# Nanobody variants against a cyanobacterial toxin

The target is a toxin from Cyanobacteriota: MSQFRISSQAAGDIENIWKYVAQNNSKAADKMFDTLRTTFPKLAKFPQMGKERPELASSLRSFPVKSYLIFYRAIDQGIEIVRILHGSQDIEGIFHDLENTEDE

The starting binder is a nanobody, numbered sequentially along its chain: QVQLVESGGGLVQPGGSLRLSCAASGFTFSDHLMIWVRQAPGKGPEWIAYILGTGSLLRDDSTKGRFTISRDNAKNTLYLQMTSLKPEDTALYYCARAQPNKRDFGYRGPGTQVTVSS

The two are predicted to dock like this:
């Protein structure tokens, strides 16, 4: 099974990235999302392509796409895309806050 | 107040077609990524497709081309065109809006039942 699932937090990340890039260039925003979209099935097929990130969360991996990092982990039937963050963001702080809000 | 209301479900024979609608209100619809999700009895949720505010598709692989997501931002409406329906497509179908920092999609409708049976 090599499917991918996008978490609600990652969907929010994708929406924010699109809005940010589209402020001045909607074609560039669409191209960025096409790049992300075509990367997700590759990661599902070859989950070990990304770098292990145990310092952020157990079983977490990251894979770079342009200036962004795709954070994902294995699940029963593929991978889950956990977050998509710009490399300049406070990644450790974001993953600390993510653990605090996932208990909903 | 965010509100999503699905319609268009029903009983259909195998091989048939349905078009589901999701009417949205209480937010700027065109600013938000929307999704269709289905949940069959005894199974976990299955994310069918994601669509950007501009209409660009983000995921289109799990239905093998039988389902097409679209939106009409002027009417604040999300659509799912379903063709070549099979009994395994029987499920509750609902639309949802992503929420940052939530495990589940917090803004979703009650769903519309699709039953594929002869």
């Amino acid at each position: 099974m090599s499917q991918f699932r996008i978490s609600s937090q990652a969907a929010g990340d994708i929406e924010n990235i699109w809005k940010y890039v589209a402020q001045n260039n909607s074609k560039a925003a669409d191209k960025m999302f096409d790049t992300l979209r075509t990367t997700f099935p590759k990661l599902a097929k070859f989950p070990q392509m990304g770098k292990e990130r145990p310092e952020l969360a157990s079983s977490l991996r990251s894979f770079p796409v342009k200036s962004y990092l795709i954070f994902y982990r294995a699940i029963d039937q593929g991978i889950e895309i956990v977050r998509i963050l710009h490399g300049s963001q406070d990644i450790e702080g974001i993953f600390h806050d993510l653990e605090n809000t996932e208990d909903e | 107040q965010v509100q999503l209301v699905e319609s268009g479900g029903g009983l259909v024979q195998p091989g048939g077609s349905l078009r589901l609608s999701c009417a949205a209100s209480g937010f700027t619809f065109s600013d938000h990524l929307m999704i269709w999700v289905r949940q069959a009895p005894g199974k976990g949720p299955e994310w069918i497709a994601y669509i950007l505010g501009t209409g660009s598709l983000l995921r289109d692989d799990s239905t093998k081309g039988r389902f097409t997501i679209s939106r009409d931002n002027a009417k604040n409406t999300l659509y799912l065109q379903m063709t070549s329906l099979k009994p395994e497509d029987t499920a509750l179908y609902y639309c949802a809006r992503a929420q940052p920092n939530k495990r589940d999609f917090g803004y979703r409708g009650p769903g519309t039942q699709v039953t594929v049976s002869s």

All structures and changes in binding described here are computed predictions, not measurements.

## The CDR2 and CDR3 loops

The first candidate carries Thr54Phe/Arg103Asn, and its predicted affinity is lower than that of the starting design. It adds an aromatic ring to CDR2 and removes a positive charge from CDR3. Neither design can be placed reliably on the toxin, so no contacts explain the difference. The start remains the incumbent, the best design so far.

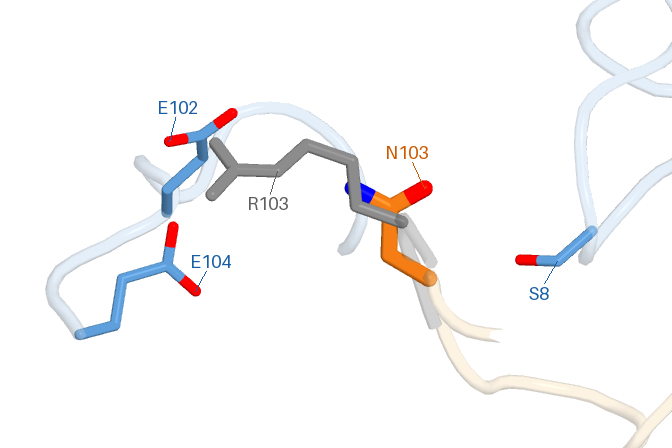
Arg103Asn with target Ser8, Glu102 and Glu104, showing the old side chain in gray, the new one in orange and target residues in blue. Throughout, dashed lines are the polar contacts of just the one model drawn; the text follows the consensus of the predictions, so the two can differ.

Ser56Arg, in CDR2, is predicted to strengthen binding. The nanobody now takes a definite pose, with Arg56 lying against target Asp30 and Phe33 and forming salt bridges to target Asp30 and Asp34. Arginine probably suits this patch because it supplies reach and positive charge, both of which serine lacks. This candidate becomes the incumbent.

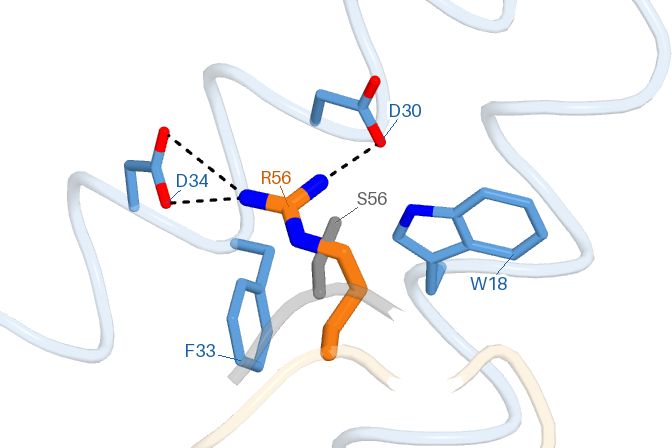
Ser56Arg with target Trp18, Asp30, Phe33 and Asp34.

With Arg56Tyr/Leu58Tyr, predicted affinity falls sharply. In the incumbent, Arg56 pairs with the two target aspartates, while its CDR2 neighbor Leu58 rests on target Ile6, Phe33 and Arg37. The candidate has no reliable pose. Tyrosine cannot replace the salt bridges at position 56 and may be too bulky at 58, but the two effects are not separated.

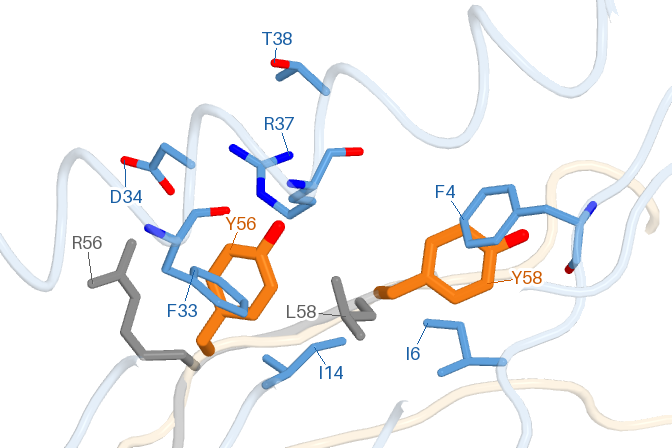
Arg56Tyr/Leu58Tyr laid onto the earlier design's pose, with target residues including Ile6, Phe33, Asp34 and Arg37.

## Around target Ala11 and Phe33

Leu33Asp/Leu58Phe is predicted to be very harmful. The incumbent's Leu33, in CDR1, touches target Ala11, and its Leu58 sits against target Ile6, Phe33 and Arg37. With both replaced, the pose becomes uncertain. Aspartate would put a charge beside a nonpolar methyl group, and a rigid ring may fit poorly where leucine does well. Either could be responsible.

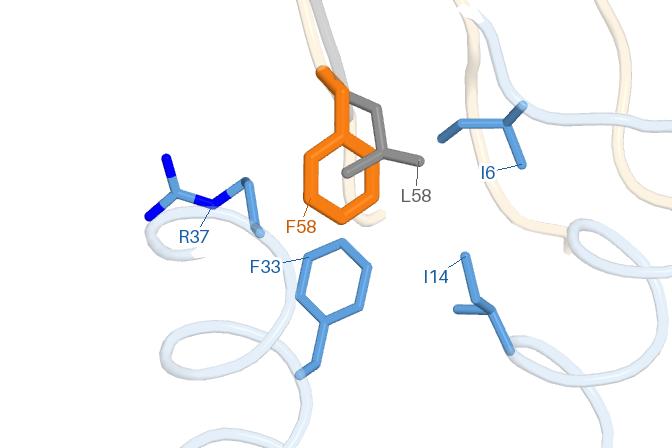
Leu58Phe laid onto the earlier design's pose, with target Ile6, Ile14, Phe33 and Arg37.

For Leu52Asp/Phe105Trp, predicted affinity is far lower than the incumbent's. Before the change, Leu52 in CDR2 contacts target Glu15 and Phe33, and Phe105 in CDR3 lies over target Ser7 and Ser8. Afterward, no clear binding arrangement emerges. Repulsion between the new aspartate and target Glu15 is plausible, although crowding by the larger tryptophan could also contribute.

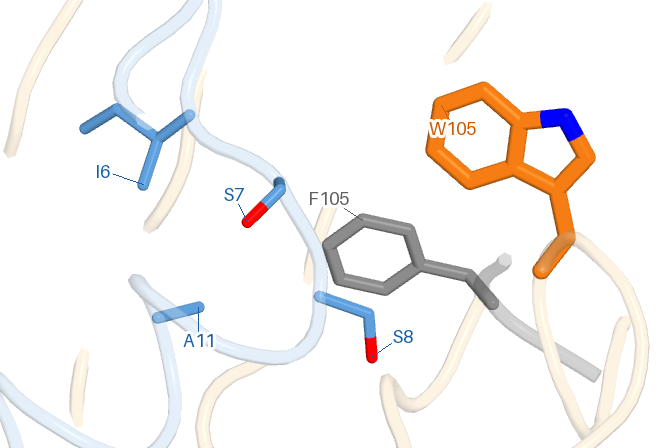
Phe105Trp laid onto the earlier design's pose, with target Ile6, Ser7, Ser8 and Ala11.

Arg56Phe on its own has a strongly negative predicted effect. Phenylalanine could in principle lean on target Phe33 as arginine does, but it cannot form salt bridges to target Asp30 and Asp34, and the pose is no longer defined. Taken with the serine and tyrosine variants, this suggests that position 56 needs positive charge more than bulk.

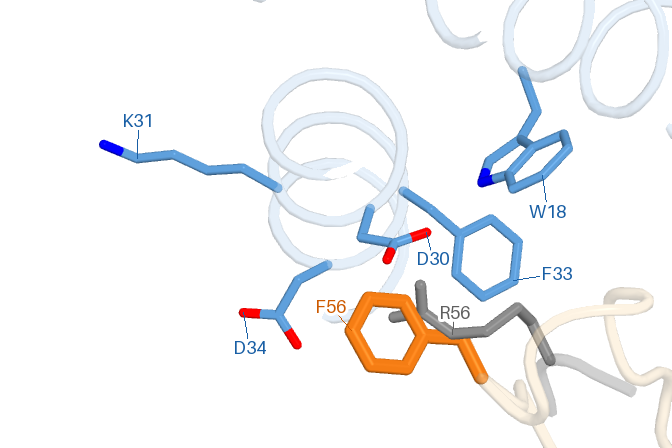
Arg56Phe with target Trp18, Asp30, Lys31, Phe33 and Asp34.

## The target segment from Ile6 to Gly12

Tyr50Pro/Phe105Met is predicted to weaken binding greatly. The incumbent's Tyr50, in CDR2, rests against target Ile6 and hydrogen-bonds to its backbone, while Phe105 covers target Ser7 and Ser8. The candidate cannot be placed with confidence. Proline lacks tyrosine's hydroxyl and may distort the binder's strand, though the loss of the ring at 105 may share the blame.

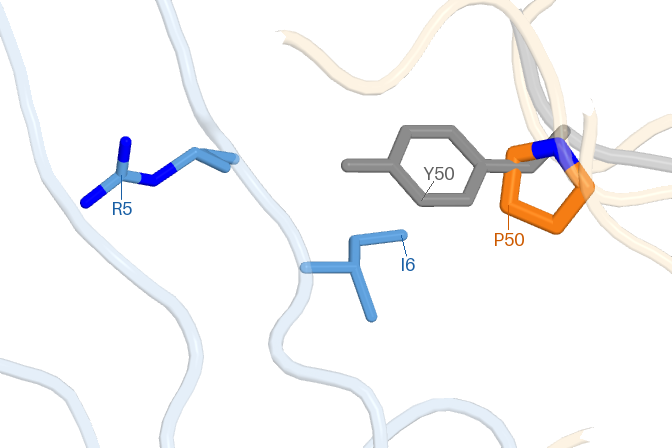
Tyr50Pro with target Arg5 and Ile6.

Predicted affinity falls with the CDR3 pair Gln99Thr/Phe105Asp. Gln99 makes a backbone hydrogen bond to target Ser8, which Thr99 only grazes, and Asp105 keeps none of phenylalanine's contact with target Ser7 and Ser8.

The effects spread. Binder His32 gains a backbone hydrogen bond to target Glu15 and binder Ala98 meets target Ala11, but binder Leu52 leaves Glu15 and binder Arg56 approaches the like-charged target Arg37. The new contacts apparently do not make up for these costs.

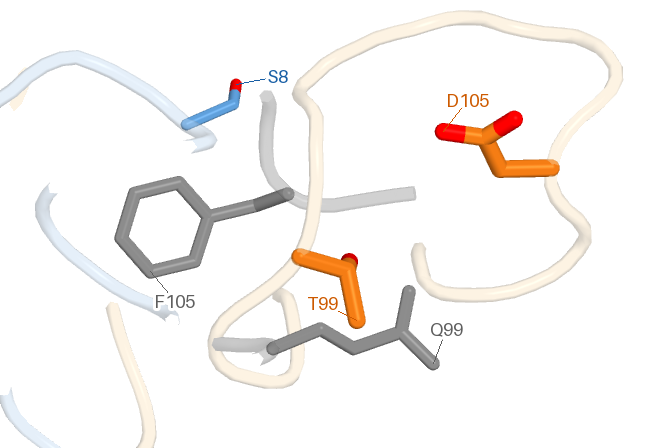
Gln99Thr/Phe105Asp with target Ser8, the old binder laid onto the new pose.

The single mutation Leu33Tyr is predicted to be harmful. Leucine sits against target Ala11, whereas the tyrosine variant has no dependable pose. One reading is that this part of CDR1 lies too close to the target helix to accommodate a large ring.

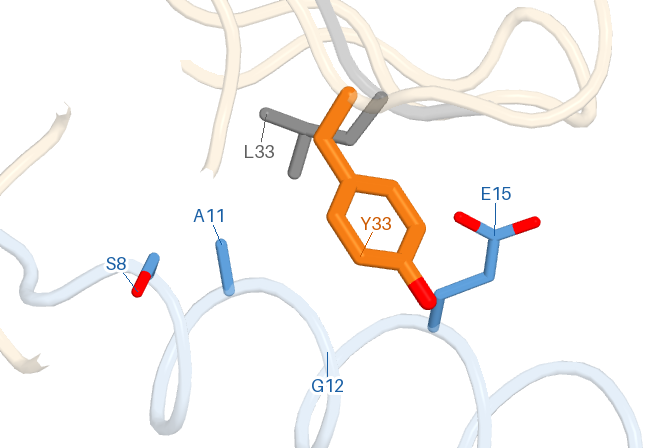
Leu33Tyr with target Ser8, Ala11, Gly12 and Glu15.

Pro100His, in CDR3, lowers predicted affinity. Proline lies against target Gly12, while histidine finds no lasting partner. Glycine leaves room for a close approach, which a compact proline may exploit better than a polar imidazole. Proline may also help hold the loop's shape.

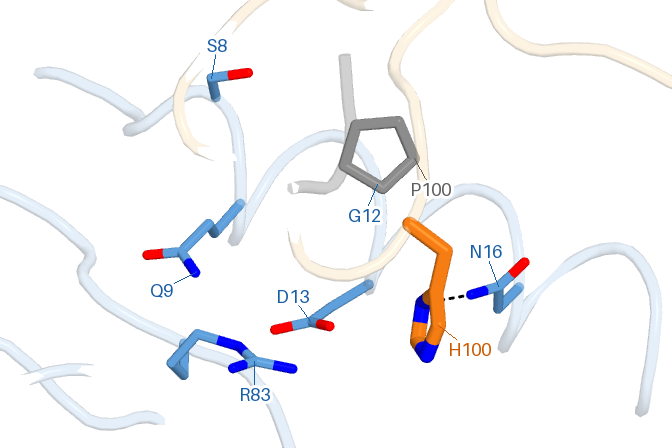
Pro100His with target residues including Ser8, Gln9, Gly12 and Asp13.

The predicted effect of Arg103Glu/Asp104Asn is negative. In the incumbent's CDR3, Arg103 sits near the like-charged target Arg73, and Asp104 just brushes target Ser8. Reversing the charge at 103 might be expected to relieve repulsion, yet the pose becomes uncertain. These contacts do not explain the result, and the incumbent still carries only Ser56Arg.

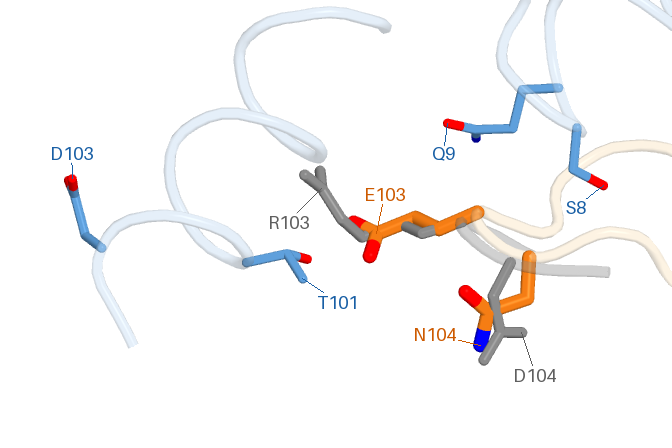
Arg103Glu/Asp104Asn with target Ser8, Gln9, Thr101 and Asp103.

## The target helix bearing Glu15 and its surroundings

Predicted affinity rises with His32Tyr/Gly53Ser. In CDR1, His32 has no persistent contact, and Tyr32 only skims target Glu15. In CDR2, Ser53 keeps glycine's backbone hydrogen bond to Glu15 and adds one through its hydroxyl, a good donor for a carboxylate. Elsewhere, binder Asp60 meets target Gln3, and binder Lys102 pairs backbone to backbone with target Gln9.

The serine bond is an attractive explanation, but neither mutation is tested alone. Both pass into the new incumbent.

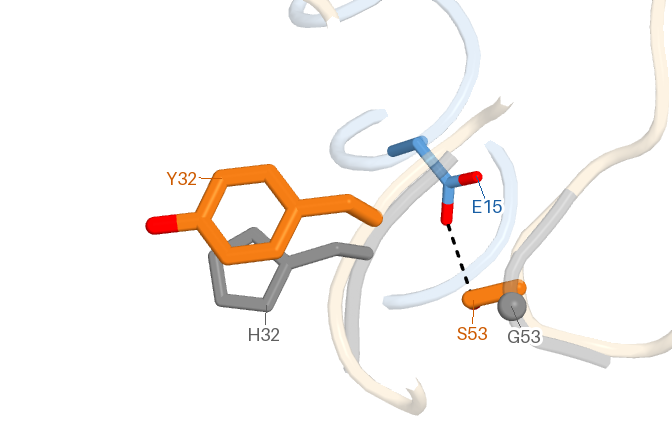
His32Tyr/Gly53Ser with target Glu15.

Leu33Arg/Gln99Gly is predicted to weaken binding severely. In the new incumbent, Leu33 contacts target Ala11 and Glu15, and Gln99 keeps its backbone hydrogen bond to target Ser8. The candidate settles into no trustworthy pose. Although arginine could pair with Glu15, it may be too long for the space, and glycine may loosen CDR3.

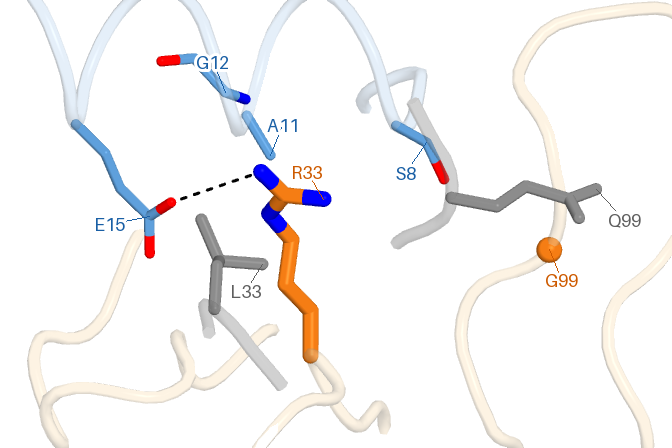
Leu33Arg/Gln99Gly with target Ser8, Ala11, Gly12 and Glu15.

With Pro100Leu/Arg103His, predicted affinity is lower. Pro100 has no stable contact in this incumbent, and leucine only grazes target Ser8 and Gln9. Binder Arg103, though still near target Arg73, now forms salt bridges to target Glu80 and Glu102 and a backbone-to-backbone hydrogen bond with target Ser8. His103 trades these for contact with target Ser7.

Binder Lys102 also loses its bond to target Gln9, and binder Phe105 leaves target Ala11. The loss of arginine's reach and charge may explain much of the decline, though the leucine cannot be ruled out.

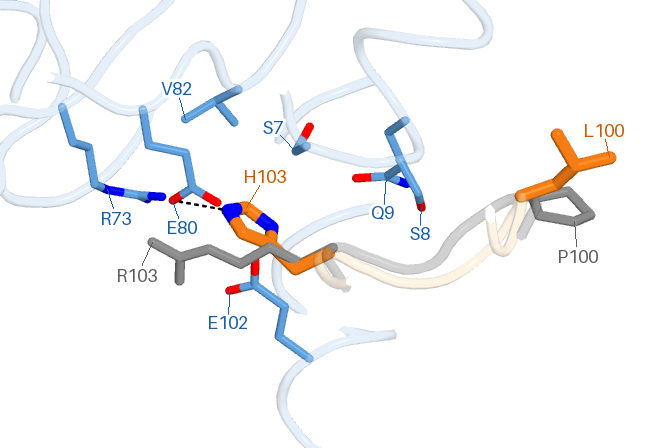
Pro100Leu/Arg103His with target residues including Ser7, Ser8, Gln9, Arg73, Glu80 and Glu102.

Leu52Phe/Asn101Thr is predicted to be harmless, leaving affinity about the same. Leu52 here touches target Ile14 and Phe33. Phenylalanine keeps both and adds target Ala11 and Glu15, but binder Phe105 loses its own contact with Ala11, perhaps offsetting the gain. Either side chain at binder position 101 only brushes target Gln9 and Thr101. The incumbent stays.

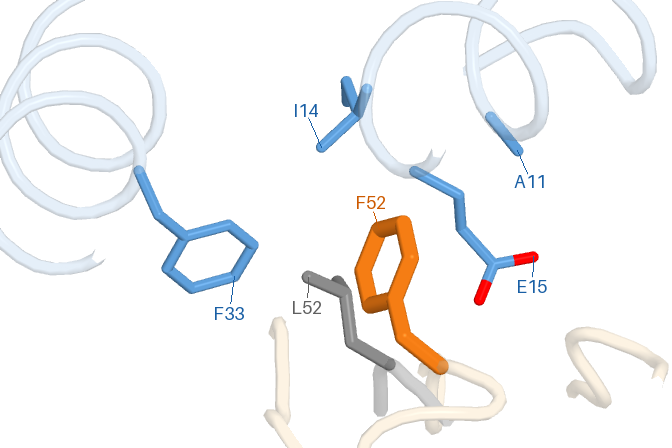
Leu52Phe with target Ala11, Ile14, Glu15 and Phe33.

Tyr50Met has a negative predicted effect. Tyrosine lies along target Arg5 and Ile6 and hydrogen-bonds to the Ile6 backbone, whereas methionine touches target Ile14 and the pose shifts. Binder Trp47 and Asp60 lose target Arg5 and Gln3 respectively, binder Ser53 loses its backbone bond to target Glu15, and binder Arg56 nears the positive target Arg37. Tyrosine's ring and hydroxyl seem to keep the nanobody aligned in a way that a flexible, nonpolar chain cannot.

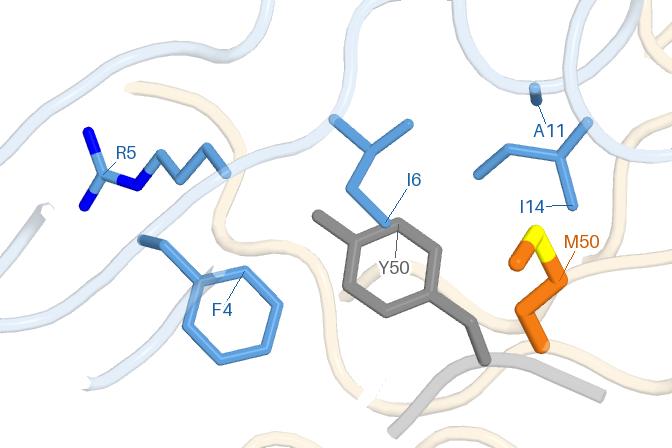
Tyr50Met with target Phe4, Arg5, Ile6, Ala11 and Ile14.

For Leu33Thr/Leu57Val, predicted affinity is far higher. Leu33 simply rests against target Ala11 and Glu15. Thr33 keeps the Ala11 contact and hydrogen-bonds to Glu15 through both backbone and side chain. In CDR2, Val57 makes only glancing contact with target Phe33 and Arg37, as leucine does, while binder Phe105 gives up target Ser7 and Ala11.

Threonine offers a methyl group for the alanine and a hydroxyl for the glutamate, without the bulk or charge of the other replacements at 33. That is the likelier source of the gain, although valine's share is not isolated. Both mutations are kept.

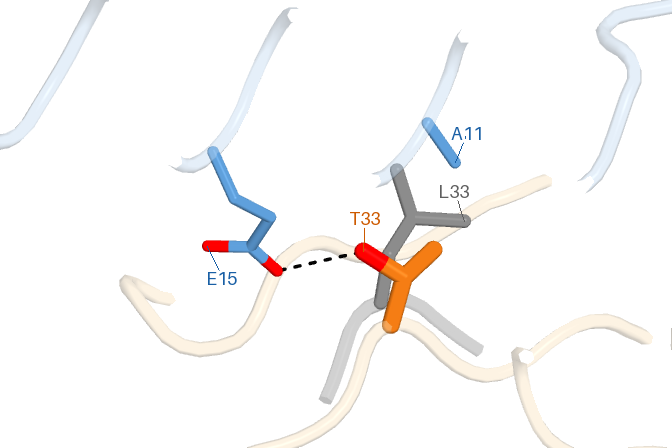
Leu33Thr with target Ala11 and Glu15.

## The interface as a whole

The best design overall carries His32Tyr/Leu33Thr/Gly53Ser/Ser56Arg/Leu57Val: QVQLVESGGGLVQPGGSLRLSCAASGFTFSDYTMIWVRQAPGKGPEWIAYILSTGRVLRDDSTKGRFTISRDNAKNTLYLQMTSLKPEDTALYYCARAQPNKRDFGYRGPGTQVTVSS

Its predicted affinity is far higher than the starting design's, and its interface is modelled with confidence.

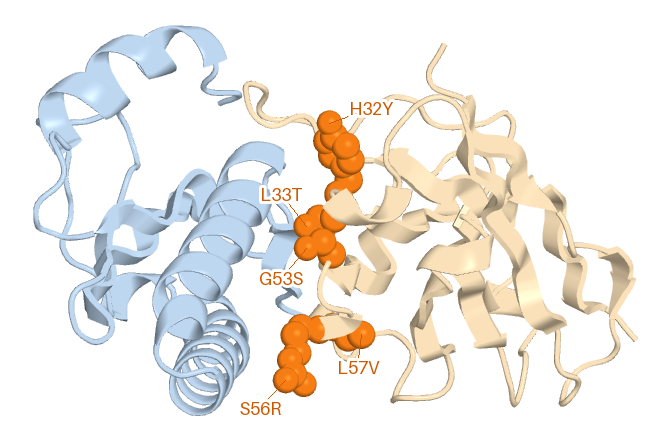
The whole final complex, with the target in pale blue, the binder in pale orange and side chains that differ from the start as orange spheres.

Against this toxin, the predictions favor small hydroxyl-bearing side chains at binder positions 33 and 53, where both can hydrogen-bond to target Glu15. They favor arginine at 56, lying on target Trp18 and Phe33 and pairing with target Asp30, and tyrosine at 50, holding the target strand at Arg5 and Ile6. The evidence is most direct for 50 and 56, where single mutations isolate the effect.

Around target Phe33, the favored binder residues are nonpolar: leucine at 58, and leucine or phenylalanine at 52. In CDR3, the predictions favor keeping Pro100, the backbone hydrogen bonds from Gln99, Lys102 and Arg103 to target Ser8 and Gln9, the salt bridge from Arg103 to target Glu80, and Phe105 against target Ser8.

The changes to avoid are aromatic rings at binder positions 33 and 56 and the loss of Tyr50. With less certainty, because they appear only in paired mutations, the predictions also disfavor a charge at 33, aspartate at 52, a ring at 58 and the replacement of Arg103.